The site on 6-phosphogluconolactonase poses a problem of mixed chemistry: hydrophobic side chains lie among carboxylates, histidines and exposed loop backbone. A binder, here a nanobody, has to cover the greasy parts while compensating polar groups for the water they lose. All structures and binding outcomes below are computed, and none has been measured.

Target sequence: MRCSPPTVTLGTAKRKKFKMNNIRVIKKDSRDALLTTLLADIMAGLSNAVATRDQASMLLSGGTSPGALYQMMAQQEFDWDKVWFGLSDERWVAPDHADSNEKLVHDTLLRQKAAAAHFIGLKSLEEDIVKGADLSNHALEDLPSPYDITLLGMGLDGHTASLFPDSPDTPAALAADALSLCHPIRRGAGETPRISMTRNALLNSGEIKLLIYGDEKWAVFEQARQQISNHQPVSHILNQTQTPVTLYWAP

Starting nanobody: QWQLVESGGGLVQAGGSLRLSCTASGFTVRKYAMGWYRQTAGNEREWVAFIFIRGSIVYADSVKGRFTISRDNAKNTVYLQMNSLKPEDTAVYYCATMVGLGSTSRSGDDYWGQGTPVTVSS

Folding the sequences together gives this model.
């Protein structure tokens, strides 16, 4: 029960080699079929959390891929006032800006039946992201943890959340000893700063659901699941044994 | 639409006190992290105090020990008690949520009210 990553030279029945996380893969022929399955799995997970803990929490991903899912979730009959939503990452833009993930969530999910759910965002009104992230870390203490479900996407560069491989901030956010829940992610000149949940915060989840489309992202996923690398930050999520990961894929 | 209305500002001598109020309409302050920013002449707005949904409180170092934030859920109002005021506390004070109040508001101040001016004379 107190196993650590052992060396092969300790190869007795009392110790095992490092066990890779078995990633469950759900493939569908269409994106609509995939989102229908993902919706059912999310609602089941939230239902179990409410039955067990009288509350549920979920981290949401931005981008255009999950918008349809959020609209479908908004229509579900559910005890939504027991549900707490947060974000895996955010653009450091005004909350009404077209690129705001918070805006996406309000426009698609926090409507209709799901309007009663709670929401904890990552963007403060502070213009300086470093000062703003301090406030955001305090706000996240209100989000019930461990998070029951974390929804993530992935880029062609292997980023997840806003853990971009080309940001000098990403190594600190991926560090095993990171204490913060979220961290500024600044990229090069002209790039909008991001704030991301840290690796440790994302792994503090009951399960991670990874949503990707298409053959190019499938190839990136297959490469990233082979070993941990800071060149593909998603590999830190795919090559660990703390948190179950399910991939949802369609062409 | 959601609105935040600040009041209670004014002119006060150094060492004095003021209590600011922020009344919300269109949403319940209990559901959001609520707080205060201030803007001094020639500077960007800076946060000074926040009260979070589960009741934890944070203060900026410049006001810690002098300012107290509180919330009255029955009145849908957040307060900032400002004691031992200094001339450097002179600013326009804005009430805000931690996050945006929805996607439909479009203004240059985003989700800010008009602010309430505070002048601390030396």
């Amino acid at each position: 029960m107190r196993c650590s990553p052992p060396t092969v030279t300790l190869g007795t029945a009392k110790r095992k080699k490092f066990k890779m996380n078995n990633i469950r893969v759900i493939k569908k022929d269409s994106r609509d079929a995939l989102l229908t399955t993902l919706l059912a799995d999310i609602m089941a997970g939230l239902s179990n959390a409410v039955a067990t803990r009288d509350q549920a929490s979920m981290l949401l991903s931005g981008g255009t891929s999950p918008g349809a899912l959020y609209q479908m979730m908004a229509q579900q009959e559910f005890d939504w006032d027991k549900v707490w939503f947060g974000l895996s990452d955010e653009r450091w833009v005004a909350p009404d800006h077209a690129d705001s993930n918070e805006k996406l969530v309000h426009d698609t999910l926090l409507r209709q039946k799901a309007a009663a759910a709670h929401f904890i965002g990552l963007k403060s009104l502070e213009e300086d992201i470093v000062k703003g992230a301090d406030l955001s870390n305090h706000a996240l203490e209100d989000l019930p943890s461990p998070y029951d479900i974390t929804l993530l996407g992935m880029g062609l560069d292997g980023h997840t959340a806003s853990l971009f491989p080309d940001s000098p901030d990403t190594p600190a956010a991926l560090a095993a000893d990171a204490l913060s829940l979220c961290h500024p992610i600044r990229r090069g000149a002209g790039e909008t700063p991001r704030i991301s949940m840290t690796r440790n915060a994302l792994l503090n989840s009951g399960e991670i659901k990874l949503l990707i489309y298409g053959d190019e992202k499938w190839a990136v996923f297959e490469q990233a699941r082979q070993q941990i690398s800071n060149h593909q930050p998603v590999s830190h999520i795919l090559n660990q044994t703390q948190t179950p990961v399910t991939l949802y894929w369609a062409p | 639409q959601w609105q935040l209305v600040e009041s209670g500002g004014g002119l006060v001598q150094a060492g004095g006190s003021l209590r600011l109020s922020c009344t919300a309409s269109g949403f319940t302050v209990r559901k959001y992290a609520m707080g205060w920013y201030r803007q001094t002449a020639g500077n960007e707005r800076e946060w000074v105090a926040f009260i979070f949904i589960r009741g934890s409180i944070v203060y900026a170092d410049s006001v810690k020990g002098r300012f107290t934030i509180s919330r009255d859920n029955a009145k849908n109002t957040v307060y900032l008690q400002m004691n031992s005021l200094k001339p450097e506390d002179t600013a326009v004070y804005y009430c805000a949520t931690m996050v945006g109040l929805g996607s439909t508001s479009r203004s240059g101040d985003d989700y800010w009210g008009q602010g309430t001016p505070v002048t601390v004379s030396s």

Numbering runs sequentially along each chain, not by an antibody scheme. Residues belong to the nanobody unless marked as the target's.

Step 1. What do K31I and R54S do? K31 in CDR1 has no steady partner, while R54 in CDR2 lies against target D142 and makes backbone hydrogen bonds with it.

Result: The variant is predicted to bind far more weakly, and the start remains the working design. No reliable binding geometry emerges, so contacts cannot show which edit is responsible.

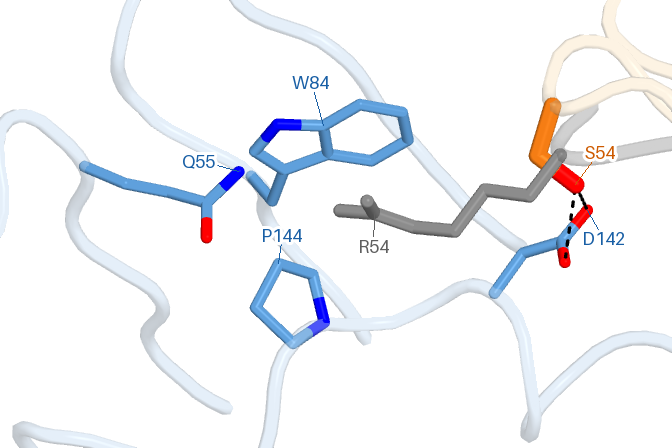
R54S, with the old side chain gray, the new one orange, and target Q55, W84, D142 and P144 blue. Only one of the repeated predictions is pictured each time, with dashes for its possible hydrogen bonds; a bond that most other predictions lack is treated as absent in the text.

Step 2. What about M98L and S103G in CDR3? M98 rests on target S124, L135, S136 and A139, and S103 hydrogen-bonds to target D107.

Result: The pair is predicted to impair binding and is dropped. L98 reaches only target L135, and G103 loses the hydrogen bond. Either loss could matter.

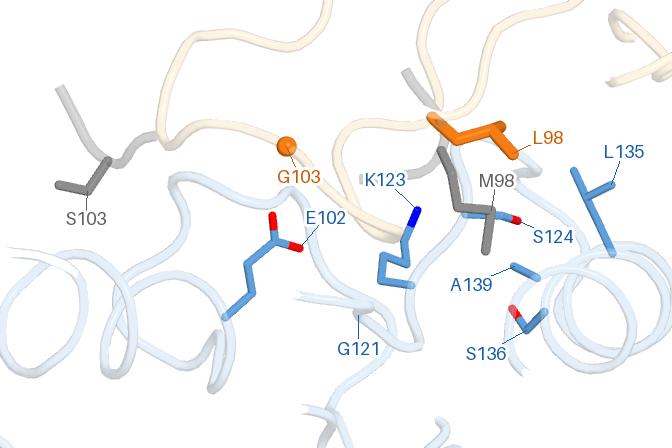
M98L and S103G with target E102, S124, L135, S136 and A139.

Step 3. How do S56K and S107T fare? S56 in CDR2 makes no lasting contact, and S107 in CDR3 grazes target D96.

Result: The modelled interface improves, and both edits enter the working design. K56 forms a salt bridge with target E141 and a hydrogen bond to target H138, although framework Y37 loses target L125. Since T107 remains marginal, lysine's reach and charge are the likelier explanation, though neither edit is tested alone.

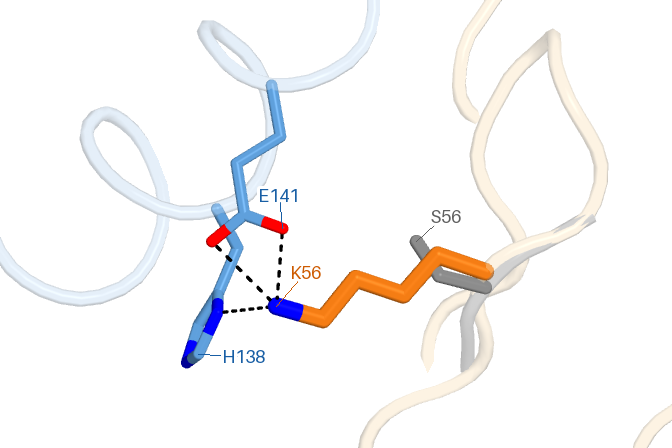
S56K with target H138 and E141.

Step 4. What follows from K31F and F52Y? K31 now brushes target A116, while F52 in CDR2 covers target L135, H138 and A139.

Result: This is expected to be a much weaker binder and is discarded. It cannot be placed reliably on the target, leaving the cause open.

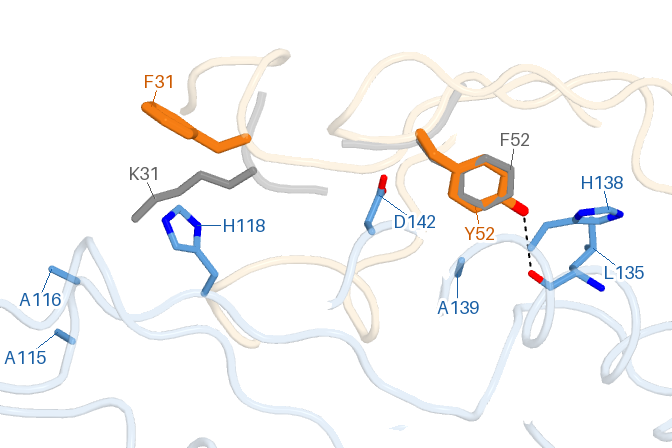
F52Y and K31F with target A116, L135, H138 and A139.

Step 5. What happens when I53R and M98D introduce charges? I53 in CDR2 contacts target W84 and D142, and M98 still covers the target patch around L135.

Result: The modelled interface deteriorates, so neither edit stays. R53 hydrogen-bonds to target H118 and D98 to the backbone of target L125, but the nanobody shifts, and R54 and K56 each lose a hydrogen bond. Charges probably suit these largely nonpolar spots poorly.

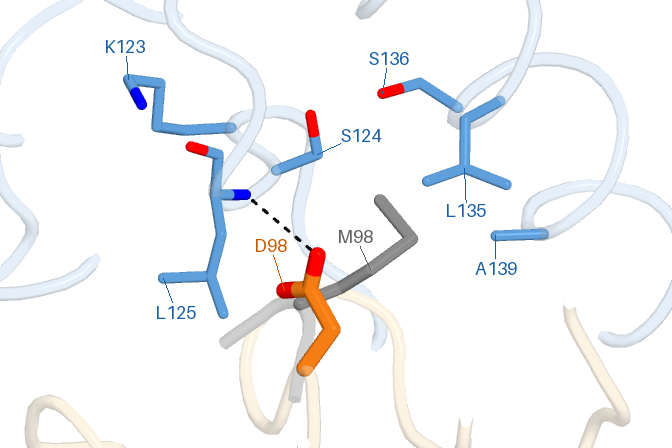
M98D with target S124, L125, L135 and A139.

Step 6. How do the larger side chains of V58I and M98W behave? V58 in CDR2 leans on target H138, and M98 spans target S124, L135, S136 and A139.

Result: The edits are predicted to be tolerated, with no clear gain, and the working design stands. Both positions keep their partners. W98 adds a hydrogen bond to the backbone of target G121, perhaps offset by F52 losing target L135.

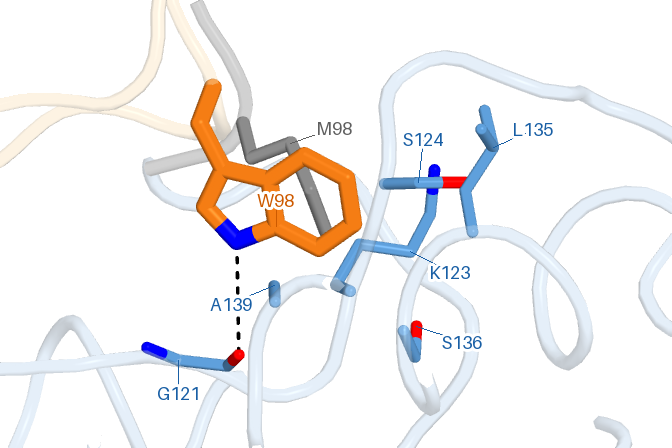
M98W with target G121, S124, L135 and A139.

Step 7. What if V58I and M98W come with K31R and G108Y? V58 and M98 sit as before, K31 skims target A116, and G108 in CDR3 has no regular partner.

Result: This combination is predicted to bind more tightly, and all four edits are carried forward. R31 forms a salt bridge with target D81 and hydrogen-bonds to the target backbone at A116 and A117. Y108 lies over target A94, P95 and L125, with hydrogen bonds to target D96 and L125, while Y111 gives up its bonds to target D96. Given step 6, the gain probably comes from R31, Y108 or both.

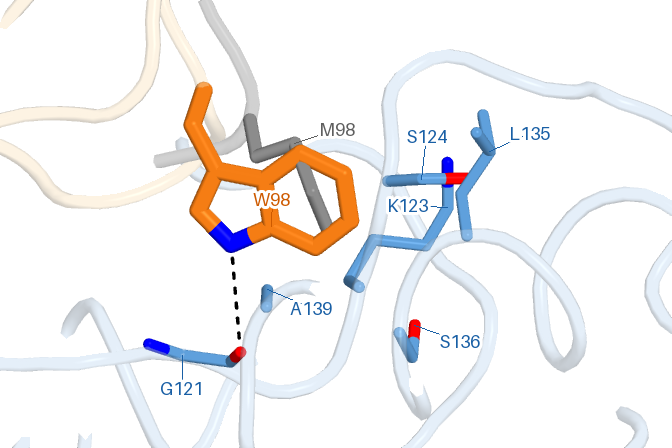
M98W with target G121, K123, S124 and S136.

Step 8. What is the effect of K56L and L101F? K56 engages target H138 and E141, and L101 in CDR3 sits against target H106.

Result: The pair is predicted to be damaging and is set aside. L56 keeps its neighbours but cannot form the salt bridge or hydrogen bond, and F101 merely grazes target P95 and E102. Lost polar bonds and looser packing may both contribute.

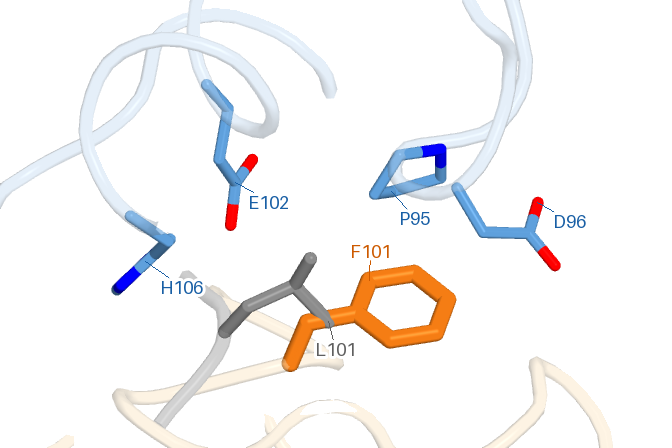
L101F with target P95, D96, E102 and H106.

Step 9. How does CDR3 respond to V99S and L101P? V99 touches target E102, and L101 target H106.

Result: The edits are predicted to be advantageous and join the working design. S99 meets target F119 and hydrogen-bonds to the backbone of target G121. P101 hardly reaches target H106, which R106 now contacts and hydrogen-bonds to. The small hydroxyl group may fit the target backbone while proline shapes the loop, but their contributions are not separated.

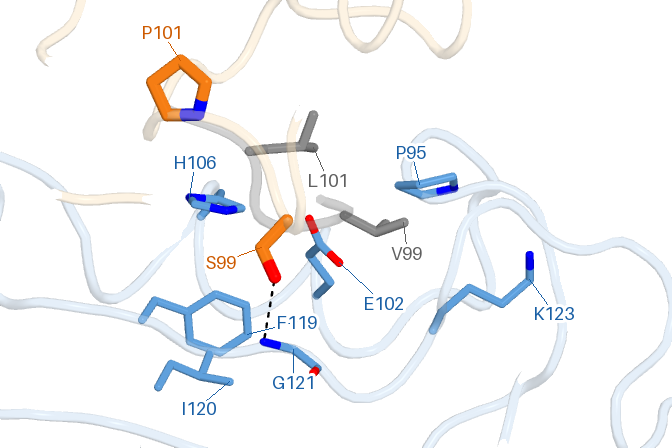
V99S and L101P with target E102, H106, F119 and G121.

Step 10. What comes of F52L and Y111H? F52 covers target H138 and A139. Y111 in CDR3 rests on target P95 and L125 and hydrogen-bonds to target E102.

Result: A weaker binder is expected, so the working design is unchanged. L52 trades target H138 for D142, H111 lacks the bond to target E102, and K56 and R106 lose their hydrogen bonds to the target histidines. The original rings may help position these other contacts.

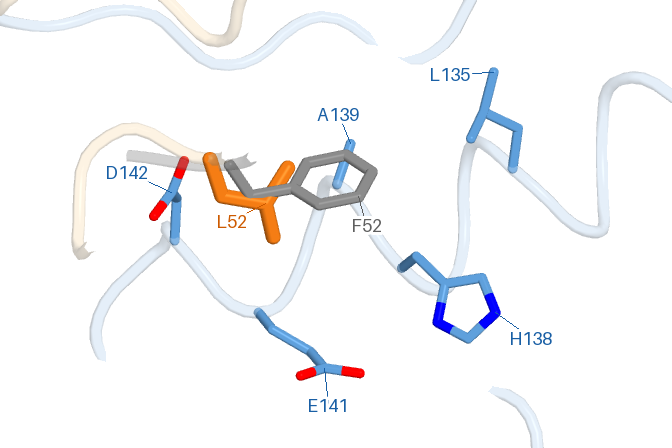
F52L with target H138, A139 and D142.

Step 11. Where do S99Y and G100N lead? S99 engages target F119 and G121, while neighbouring G100 only brushes target E102 and H106.

Result: The modelled interface deteriorates sharply, and both are rejected. Y99 lies on target I120 and G121, and the N100 backbone bonds to target E102 and H106. However, positions 98 and 99 lose their hydrogen bonds to target G121, and R106 leaves target H106. The added bulk plausibly disrupts the loop's fit.

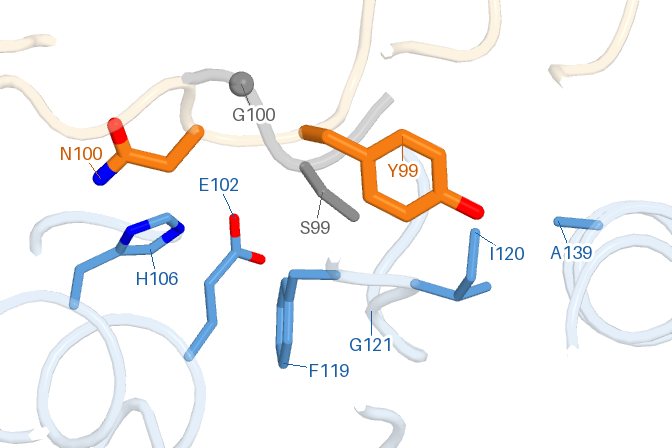
S99Y and G100N with target E102, H106, I120 and G121.

Step 12. What do F52R and S99G change? F52 contacts target H138 and A139, and S99 target F119 and G121.

Result: They are predicted to impair binding severely and are not kept. R52 forms salt bridges with target E141 and D142, but K56 loses its bond to target H138 and its packing against target E141, and G99 has no stable contact. Arginine may compete with K56, while glycine may loosen CDR3.

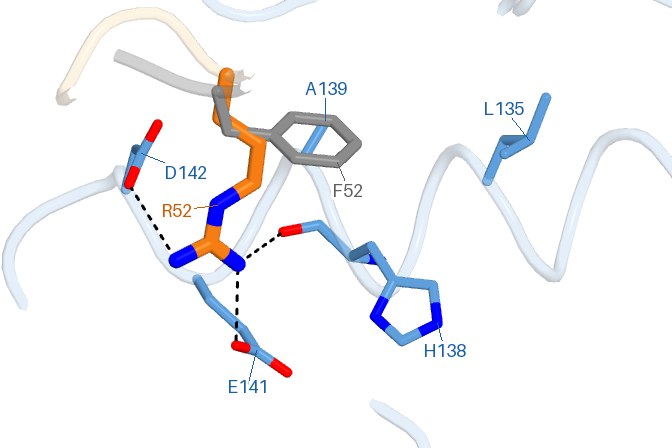
F52R with target H138, E141 and D142.

Step 13. How do K56H and G102H compare? K56 bonds to target H138 and E141, and G102 in CDR3 skims target H106.

Result: Predicted binding is essentially unchanged, and the working design stays. H56 retains the bond to target H138 without the salt bridge, and R31 loses its bond to target A117. A new hydrogen bond from H102 to the backbone of target H106 may compensate.

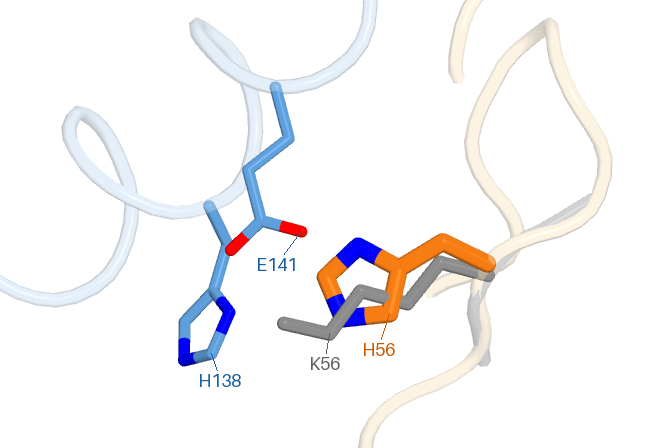
K56H with target H138 and E141.

Step 14. What happens with T107G and Y111F? T107 grazes target D96, while Y111 contacts target P95, L125 and E102.

Result: The modelled interface is about as good, and neither edit is adopted. G107 remains peripheral, and F111 keeps the ring packing without bonding to target E102. Gains and losses elsewhere may balance, and the hydroxyl seems dispensable here.

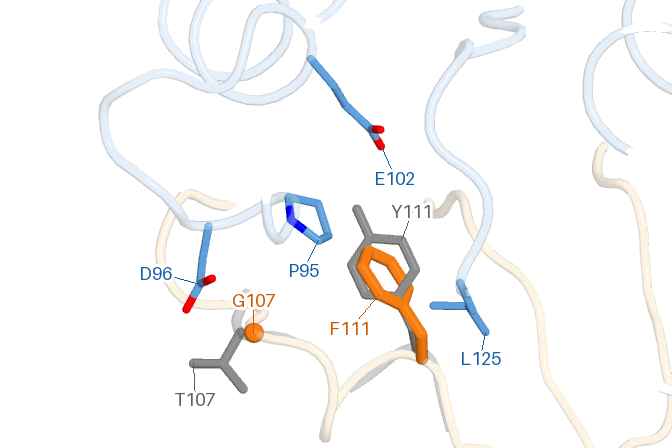
Y111F and T107G with target P95, D96, E102 and L125.

The best design is that of step 9, carrying K31R, S56K, V58I, M98W, V99S, L101P, S107T and G108Y. It is predicted to bind far more tightly than the start, with a confidently modelled interface.

Final nanobody: QWQLVESGGGLVQAGGSLRLSCTASGFTVRRYAMGWYRQTAGNEREWVAFIFIRGKIIYADSVKGRFTISRDNAKNTVYLQMNSLKPEDTAVYYCATWSGPGSTSRTYDDYWGQGTPVTVSS

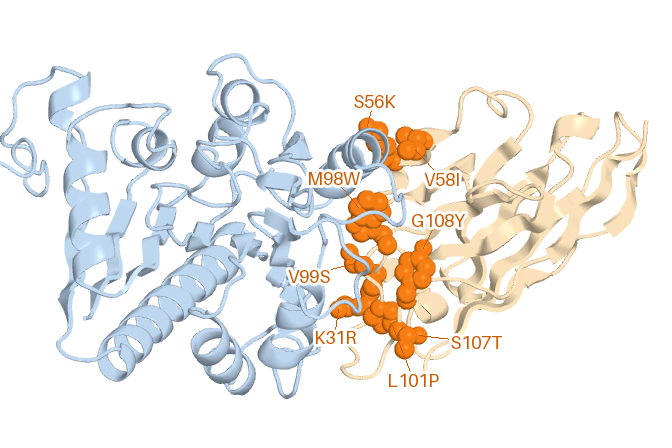
The final complex, with the target pale blue, the nanobody pale orange and side chains that differ from the start as orange spheres.

Against this target, the predictions favor a nonpolar core: W47, F50, F52 and methionine or tryptophan at 98 over the target's L135–A139 helix, with I53 against target W84. They also favor aromatic rings at 108 and 111 over target P95 and L125. Around these, they favor long basic side chains with specific partners: R31 with target D81, R54 with target D142, K56 with target E141, and R106 with target E102 and H106. Small, polar S99, alongside P101, appears to suit the target backbone at G121.

The changes to avoid, all judged from paired edits, are hydrophobic residues at 31 or 56, replacing F52, shortening R54, charge at 53 or 98, leucine at 98, glycine at 99 and bulk at 99 and 100. New polar contacts are not enough to improve predicted binding when they come at too great a cost to existing ones.